Target, a putative bacteriophage protein from Yersinia: MFVKPTAGRAVRDPVKGTLLPESGSEVPDNAFWHRRIQDGDVVQFVAKSAQSAFEVLTTESTKL

Starting antibody Fv: VH: EVQLVESGGGLVQPKGSLKLSCATSGFTFSDSEMHWVRQAPGKDLEWVARILSEENNYATYYAASVKDRITISRDDSQSMLYLEMNSLRSEDTAMYYCVRADYDYFPDEKHFWGQGTTLTVSS VL: EIQMTQTTSSLSASLGDRVTISCRASQDISNDLNWYQQQPDGAVKLLIYYASNLQSGVPSRFSGSGSGTDYSLTITNLEQEDIATYFCQQRKSQPPTFGGGTKLEIK

Folding the sequences together gives this model.
């Protein structure tokens, strides 16, 4: 899942040992990152355009 | 009140082994990332190892200088952190600190150090 | 790995003085720098995180500044309890590394 730091927050990626970039990063879909979302430290983003394109490609493959 | 209390230091022979302990209280240990940091007499502080929480599969990371000789471990049921050290060298003579360093820096850093325990490797 | 340099190994100052302790990184660390106080008995606590943020419970006479490779810790109105060694640490890159420390003595 893709997350970005909430404005005015900084979160360290525990695996990398480095700060999460302000532009965001792909992170594991696990309990640690879900708790960061629940606590308001990060905001999850879904690339709807990329997701829609992926869904279209998947559907076309199935038809084939 | 957060407390971190190291123990198990002492005098050991070269090539010997020792296990350091850190008893913790005053915080939810199972949620924390734990570290060991050491300082040789008259030298800089040196990061040694870290162990992640259960949510991060207890993953472990080591400084290159101690890799393959040191094992960091934890017991969440007892709120204990450990450092097992083998094949000890004179360079391992130091004060060893147990450190809690959480992942959230804002608005507050959850960051605490123990008092330290001394390991002396005899010459 | 990133080297941290504190060129001043010791300072002497009077009670009530203002002192500045410097720390230089071998490359840009983007403010990912902590300051620690180590008491004469060896006890260590965090003073400043992310270059300029005051840790909870630390007196406001402590402040941090700097950017890029050059950082400073400033202590105003020096008190007897400020007799300690002060270390910087970068956490930008693994492994995290510390400066050599600056020992502060009060006359």
């Amino acid at each position: 899942m893709f997350v970005k730091p909430t404005a005015g927050r900084a979160v360290r990626d525990p695996v990398k040992g480095t700060l999460l970039p302000e532009s965001g990063s792909e992170v594991p879909d696990n309990a640690f990152w879900h708790r960061r979302i629940q606590d308001g430290d990060v905001v999850q983003f879904v690339a709807k355009s990329a997701q829609s394109a992926f869904e279209v490609l998947t559907t076309e493959s199935t038809k084939l | 009140e957060v407390q971190l209390v190291e123990s198990g230091g002492g005098l050991v022979q070269p090539k010997g082994s020792l296990k350091l302990s850190c008893a913790t209280s005053g915080f939810t240990f199972s949620d924390s990332e734990m570290h060991w940091v050491r300082q040789a007499p008259g030298k800089d502080l040196e990061w040694v190892a870290r162990i992640l929480s259960e949510e991060n599969n207890y993953a472990t990371y080591y400084a290159a200088s101690v890799k393959d000789r040191i094992t960091i471990s934890r017991d969440d049921s007892q709120s204990m952190l450990y450092l097992e050290m083998n094949s000890l060298r004179s360079e391992d003579t130091a004060m060893y600190y147990c450190v809690r360093a959480d992942y959230d820096y804002f608005p507050d850093e959850k960051h605490f150090w123990g008092q330290g325990t001394t390991l002396t490797v005899s010459s | 790995e990133i080297q941290m340099t504190q060129t001043t190994s010791s300072l002497s100052a009077s009670l009530g003085d203002r002192v500045t302790i410097s720390c230089r990184a071998s490359q840009d660390i983007s403010n990912d720098l902590n300051w620690y106080q180590q008491q004469p008995d060896g006890a260590v606590k965090l003073l400043i995180y992310y270059a300029s943020n005051l840790q909870s419970g630390v007196p406001s006479r402590f402040s941090g500044s700097g950017s890029g490779t050059d950082y400073s810790l400033t202590i105003t109105n020096l008190e007897q309890e400020d007799i300690a060694t002060y270390f910087c640490q970068q956490r930008k890159s693994q492994p995290p590394t510390f400066g050599g420390g600056t020992k502060l003595e009060i006359k």

The site comprised target loop residues from Gly8 to Leu19, along with Asn30, Asp41 and the helical Ala31, Phe32, Arg35 and Arg36. Heavy-chain CDR-H2 covered Pro14, Val15 and Phe32, while CDR-H3 and the light chain surrounded Arg12. Antibody residues carry the prefix H: or L:, target residues carry none, and numbering is sequential along each chain.

All structures and binding effects here were computed, and none is an experimental finding. Each variant was compared with the parent sequence, the best design up to that point.

## Variant 1

Mutating L:glutamine 94 to asparagine, in CDR-L3, was predicted to be harmless. Glutamine had touched Gly17 and hydrogen-bonded to its backbone. The shorter amide bonded to the Lys16 backbone instead, apparently an even trade, and the parent sequence was kept.

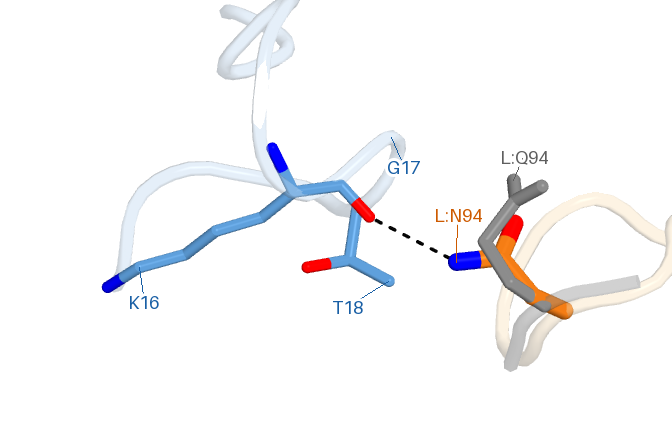
L:Gln94 to Asn beside Lys16, Gly17 and Thr18, with the old side chain gray, the new one orange and target residues blue. Only one of the repeated predictions is pictured each time, with dashes for its possible hydrogen bonds; the description keeps to bonds found in a majority of the models.

## Variant 2

The CDR-H2 mutation H:arginine 50 to histidine was expected to reduce affinity. Arginine had hydrogen-bonded to the backbone of Pro14 and Val15, whereas histidine, probably too short to reach, made no stable contact. L:Gln94 also lost its hold on Gly17.

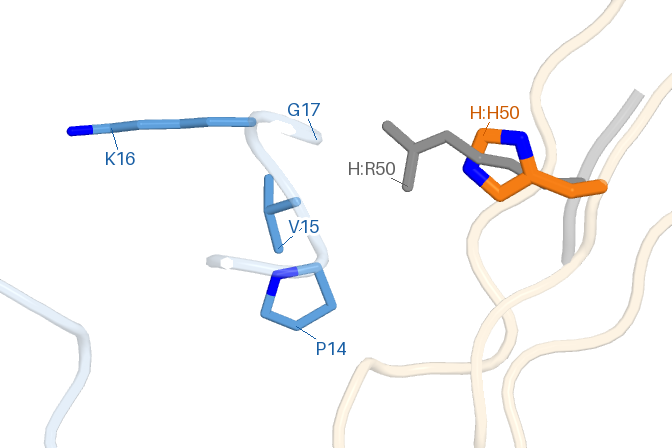
H:Arg50 to His near Pro14, Val15, Lys16 and Gly17.

## Variant 3

Together, H:arginine 50 to tryptophan and L:arginine 91 to valine were predicted to be very harmful. The antibody could no longer be placed reliably on the target. The arginines had engaged Pro14 and Val15, and Arg12, respectively, and the damage could not be divided between them.

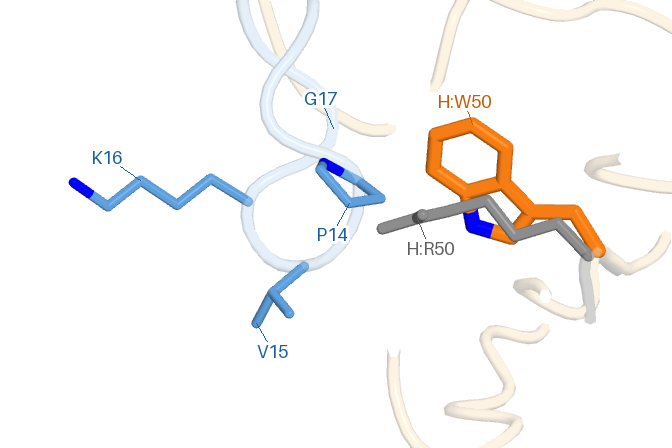
H:Arg50 to Trp, overlaid on the parent's pose, near Pro14 through Gly17.

## Variant 4

Changing L:lysine 92 to phenylalanine left predicted affinity about the same. Both side chains only grazed Thr18, suggesting that this CDR-L3 position was too peripheral to matter much. The mutation was not retained.

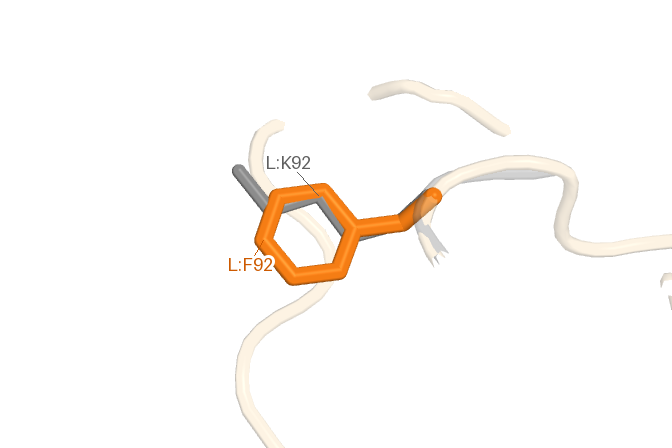
L:Lys92 to Phe, with no target residue near enough to draw.

## Variant 5

Combining H:arginine 50 to glutamate with H:phenylalanine 106 to valine was expected to reduce affinity sharply. No dependable binding geometry emerged. Glutamate cannot donate hydrogen bonds to backbone carbonyls as arginine does, and valine offers less surface than the ring that had rested on Arg9 and Ala10. Either could have contributed.

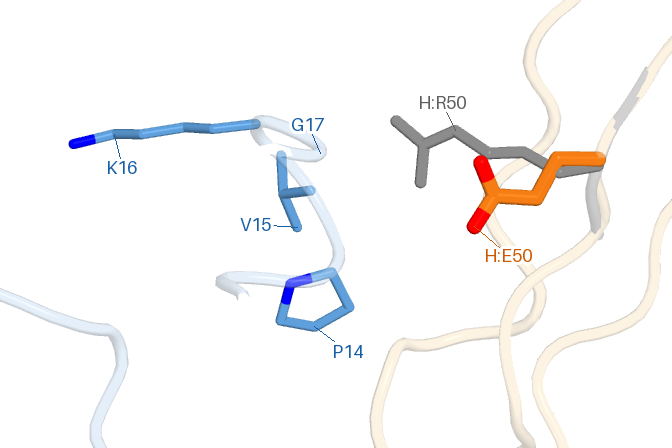
H:Arg50 to Glu, superimposed on the parent's pose, near Pro14 through Gly17.

## Variant 6

Two CDR-H2 mutations, H:leucine 52 to phenylalanine and H:glutamate 55 to methionine, were predicted to be severely harmful. Leucine had lain against Pro14 and Val15, and glutamate had touched Ala31 and Phe32 while forming a salt bridge with Arg35. The modelled complex was too uncertain to show new contacts.

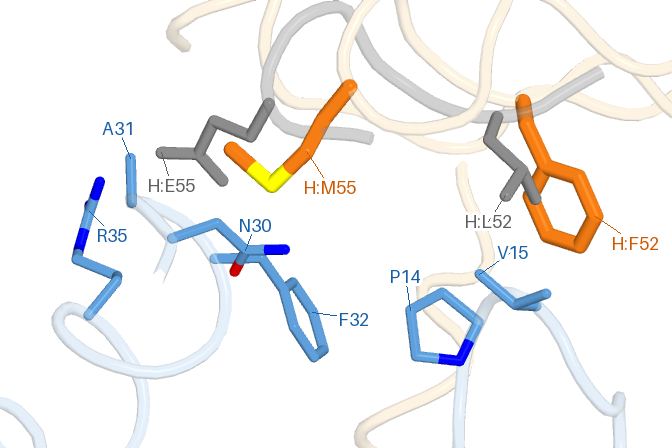
H:Leu52 to Phe and H:Glu55 to Met near Pro14, Val15, Ala31, Phe32 and Arg35.

## Variant 7

On its own, H:leucine 52 to phenylalanine was expected to reduce affinity greatly. Placement on the target was again uncertain, so this mutation was enough to account for variant 6. The space against Pro14 and Val15 probably suited leucine but not a larger, rigid ring.

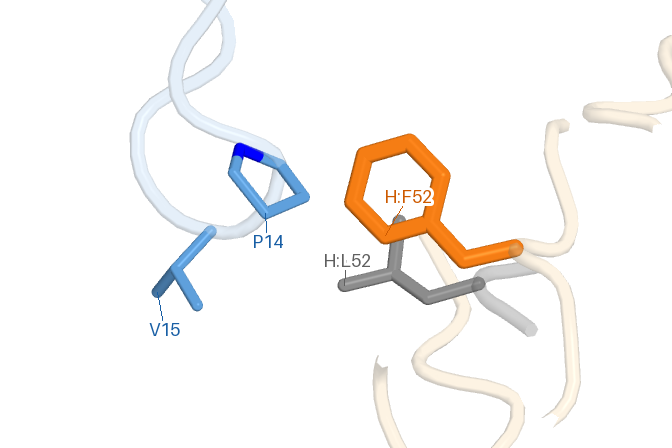
H:Leu52 to Phe beside Pro14 and Val15.

## Variant 8

Mutating L:glutamine 94 to proline was predicted to be harmless. The hydrogen bond to Gly17 disappeared, but the compact ring settled against Gly17 and Thr18. That bond therefore seemed replaceable, although without a gain the parent sequence stayed.

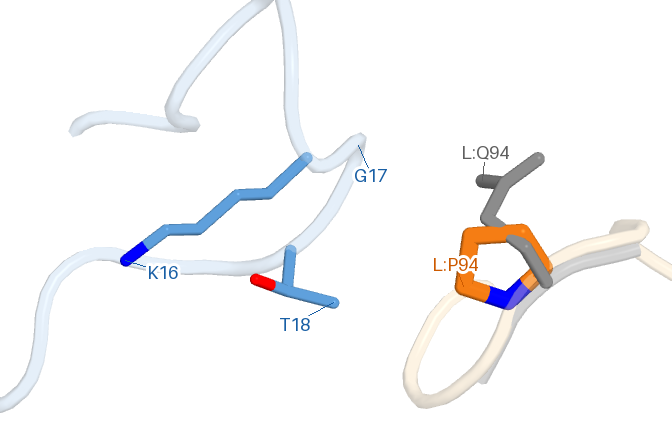
L:Gln94 to Pro beside Lys16, Gly17 and Thr18.

## Variant 9

In CDR-H3, H:phenylalanine 106 to aspartate made little difference to predicted affinity and was not adopted. Aspartate gave up the contacts with Arg9 and Ala10, while L:Tyr50 picked up Ala10. The ring appeared dispensable, which pointed to H:Arg50 as the likelier source of the loss in variant 5.

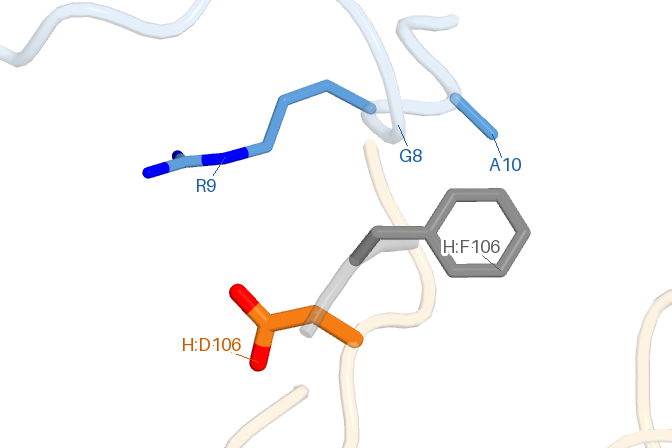
H:Phe106 to Asp near Gly8, Arg9 and Ala10.

## Variant 10

Pairing H:phenylalanine 106 to tyrosine with L:arginine 91 to glutamate was predicted to be harmful. Tyrosine kept Arg9 but lost Ala10. Glutamate preserved the close contact and backbone hydrogen bond with Arg12, and replaced a like-charge pairing with a salt bridge. That looked favorable, so the contacts did not readily explain the result.

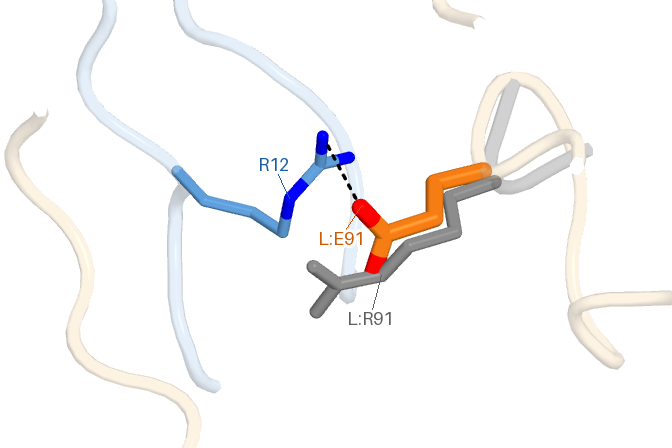
L:Arg91 to Glu beside Arg12.

## Variant 11

Changing H:glutamate 55 to phenylalanine was expected to reduce affinity. The ring still met Ala31 and Phe32, but the salt bridge to Arg35 was gone, and neighboring H:Asn56 lost contact with Phe32. This helix seemed to need charge pairing more than extra hydrophobic surface.

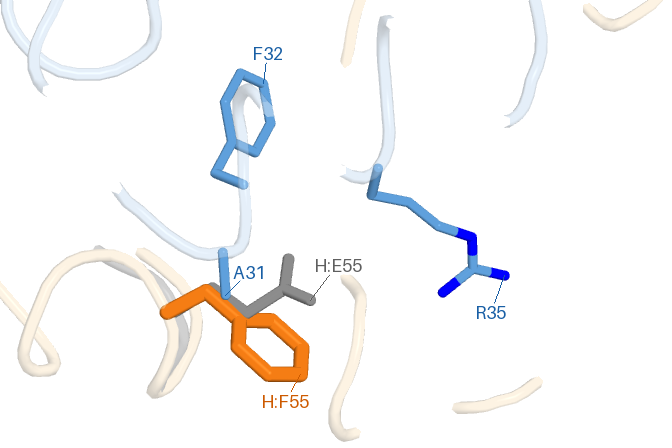
H:Glu55 to Phe near Ala31, Phe32 and Arg35.

## Variant 12

The combination of H:phenylalanine 106 to tyrosine and L:glutamine 94 to leucine was predicted to be harmful. Tyrosine maintained the contacts with Arg9 and Ala10. Leucine only brushed Lys16 and Gly17, offering neither glutamine's hydrogen bond nor proline's close fit.

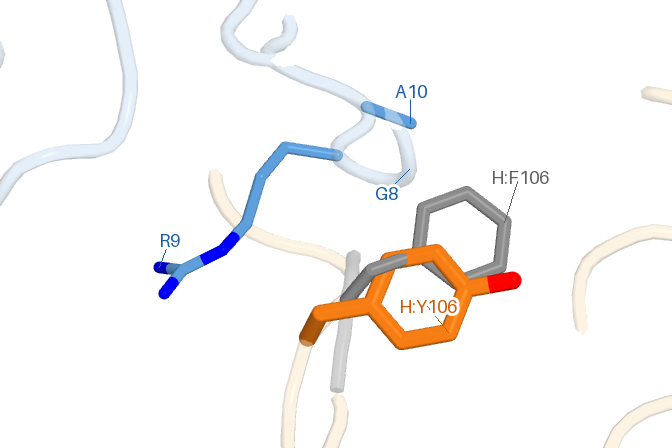
H:Phe106 to Tyr near Gly8, Arg9 and Ala10.

## Variant 13

Alone, H:phenylalanine 106 to tyrosine was predicted to be harmless, and the parent sequence was unchanged. The ring shifted from Arg9 and Ala10 to Gly8 and Arg9. Its neutrality suggested that the losses in variants 10 and 12 came from L:Glu91 and L:Leu94, alone or in concert with the tyrosine.

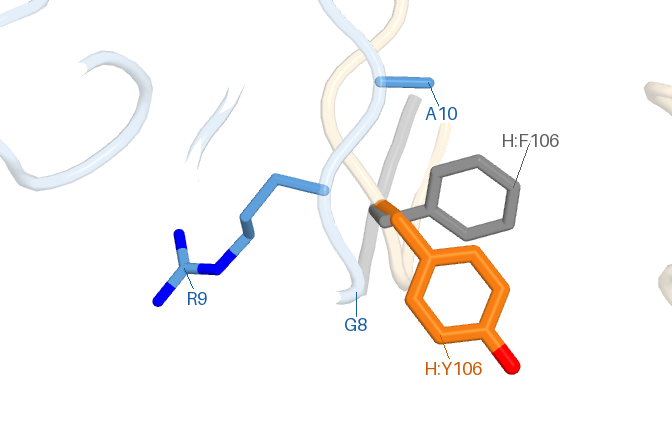
H:Phe106 to Tyr beside Gly8, Arg9 and Ala10.

## Variant 14

Two CDR-H3 mutations, H:aspartate 104 to threonine and H:glutamate 109 to histidine, were expected to enhance affinity. Aspartate had sat near the similarly charged Asp41, whereas neutral threonine lay against Val11. Neither residue at H:109 made lasting contact with the target. Relief of repulsion was a plausible explanation, but neither mutation was tested separately. Both entered the parent sequence.

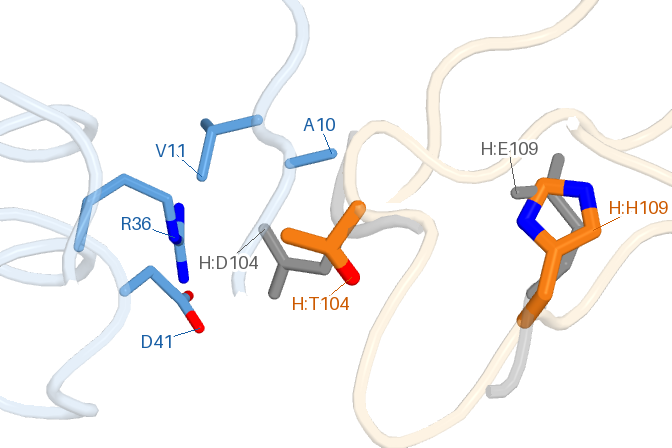
H:Asp104 to Thr and H:Glu109 to His, with Ala10, Val11, Arg36 and Asp41.

## Variant 15

In the new parent sequence, L:glutamine 94 to phenylalanine was predicted to be very harmful. The hydrogen bond and contact with Gly17 vanished, and the ring found no stable partner. Since proline had managed without that bond, bulk and poor fit were probably responsible.

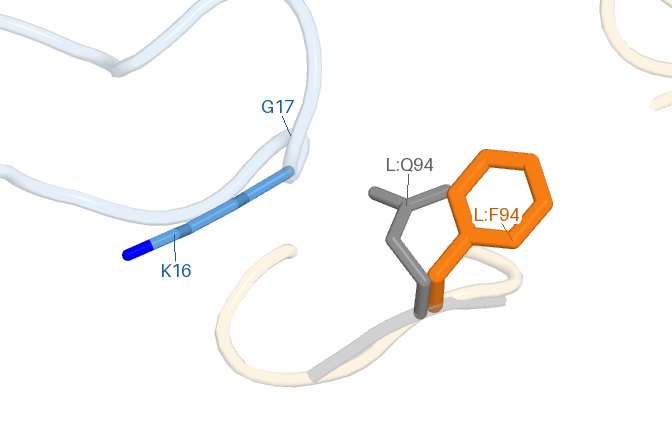
L:Gln94 to Phe near Lys16 and Gly17.

## Variant 16

Mutating L:aspartate 32 to threonine and L:arginine 91 to histidine was expected to reduce affinity. Threonine lost aspartate's salt bridge to Arg12 and scarcely reached Leu19, while histidine only skimmed Arg12 and Gly17. Arg12 also lost its hydrogen bond from H:Tyr105 and instead bonded with H:Glu33 and H:Asp102, close to the positive H:Arg50. This rearranged network was apparently a poorer one, though neither mutation could be singled out.

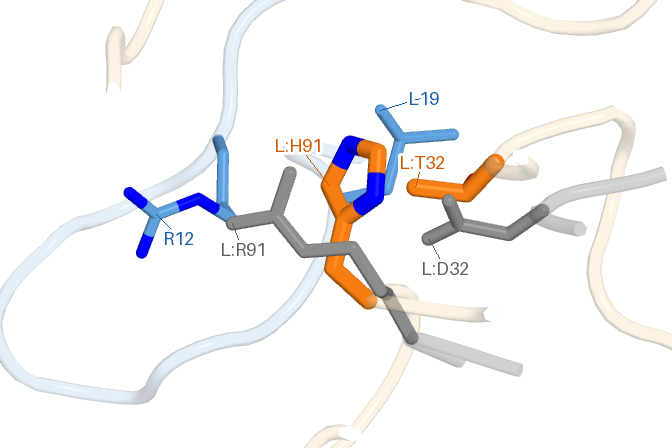
L:Asp32 to Thr and L:Arg91 to His near Arg12 and Leu19.

## Variant 17

Together, H:tyrosine 103 to phenylalanine and L:glutamine 94 to histidine were predicted to be harmful. Phenylalanine retained the backbone hydrogen bond with Arg12 and the contact with Phe32. Histidine lost Gly17 and made only glancing contact with Lys16. That made L:His94 the likelier cause, although a role for the missing tyrosine hydroxyl was not excluded.

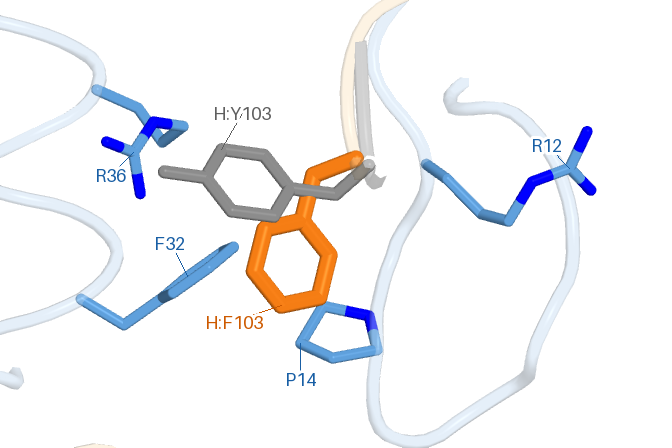
H:Tyr103 to Phe with Arg12, Pro14, Phe32 and Arg36.

## Variant 18

The CDR-L2 mutation L:tyrosine 50 to leucine was expected to enhance affinity. Both residues lay against Leu19, but with leucine, H:Thr104 reached Arg36 and H:Tyr105 regained close contact with Arg12, while H:Pro107 left Arg9. The smaller aliphatic side chain may have let CDR-H3 settle better. It was carried forward.

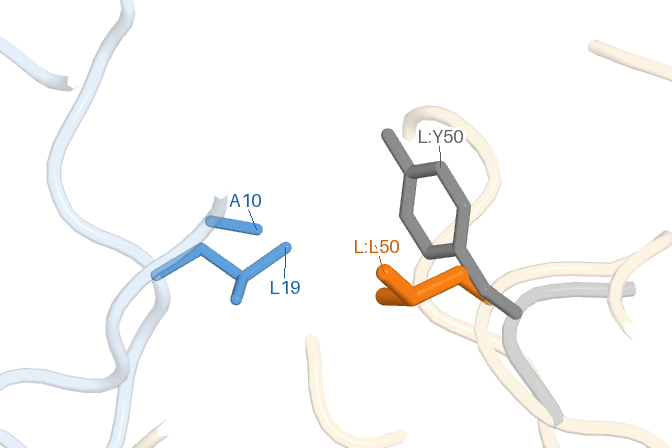
L:Tyr50 to Leu near Ala10 and Leu19.

## The resulting design

Variant 18 was the best overall, carrying H:aspartate 104 to threonine, H:glutamate 109 to histidine and L:tyrosine 50 to leucine. It was predicted to bind far better than the starting antibody, with a confidently modelled interface.

Final sequence: VH: EVQLVESGGGLVQPKGSLKLSCATSGFTFSDSEMHWVRQAPGKDLEWVARILSEENNYATYYAASVKDRITISRDDSQSMLYLEMNSLRSEDTAMYYCVRADYTYFPDHKHFWGQGTTLTVSS VL: EIQMTQTTSSLSASLGDRVTISCRASQDISNDLNWYQQQPDGAVKLLIYLASNLQSGVPSRFSGSGSGTDYSLTITNLEQEDIATYFCQQRKSQPPTFGGGTKLEIK

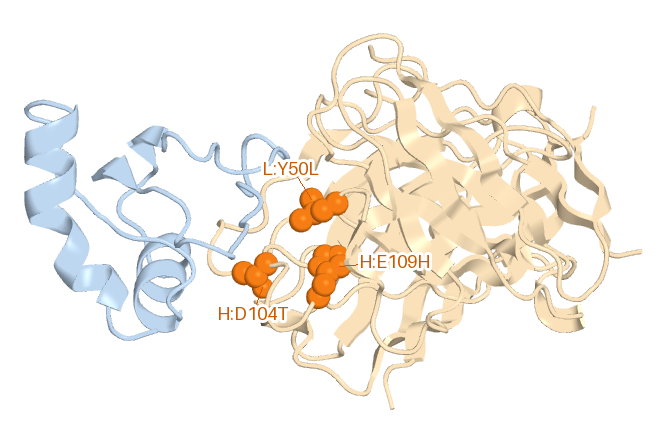
The final complex, with the target pale blue, the antibody pale orange and side chains differing from the start shown as orange spheres.

## What the predictions favor

At Pro14 and Val15, the predictions favored a long hydrogen-bond donor, H:Arg50, beside a moderately sized hydrophobic residue, H:Leu52. Every variant that replaced either fared worse. At the helix, they favored an acidic H:Glu55 opposite Arg35, which H:Asp31 also engaged.

Around Arg12, they favored keeping L:Asp32 and L:Arg91, despite the latter's like charge. H:Tyr103 and H:Tyr105 supplied backbone hydrogen bonds to Arg12 and Ala10, with their rings against Phe32 and Leu19, respectively.

The predicted gains came with leucine at L:50 against Leu19, and with a small neutral residue at H:104 near Asp41, accompanied by H:His109. Near Gly17, L:94 accepted glutamine, asparagine or proline, while H:106 and L:92 tolerated change without benefit.

The models argued against aromatic rings at H:52, H:55 and L:94, probably against leucine at L:94 and an acid at H:104, and against assuming that a new salt bridge to Arg12 would help.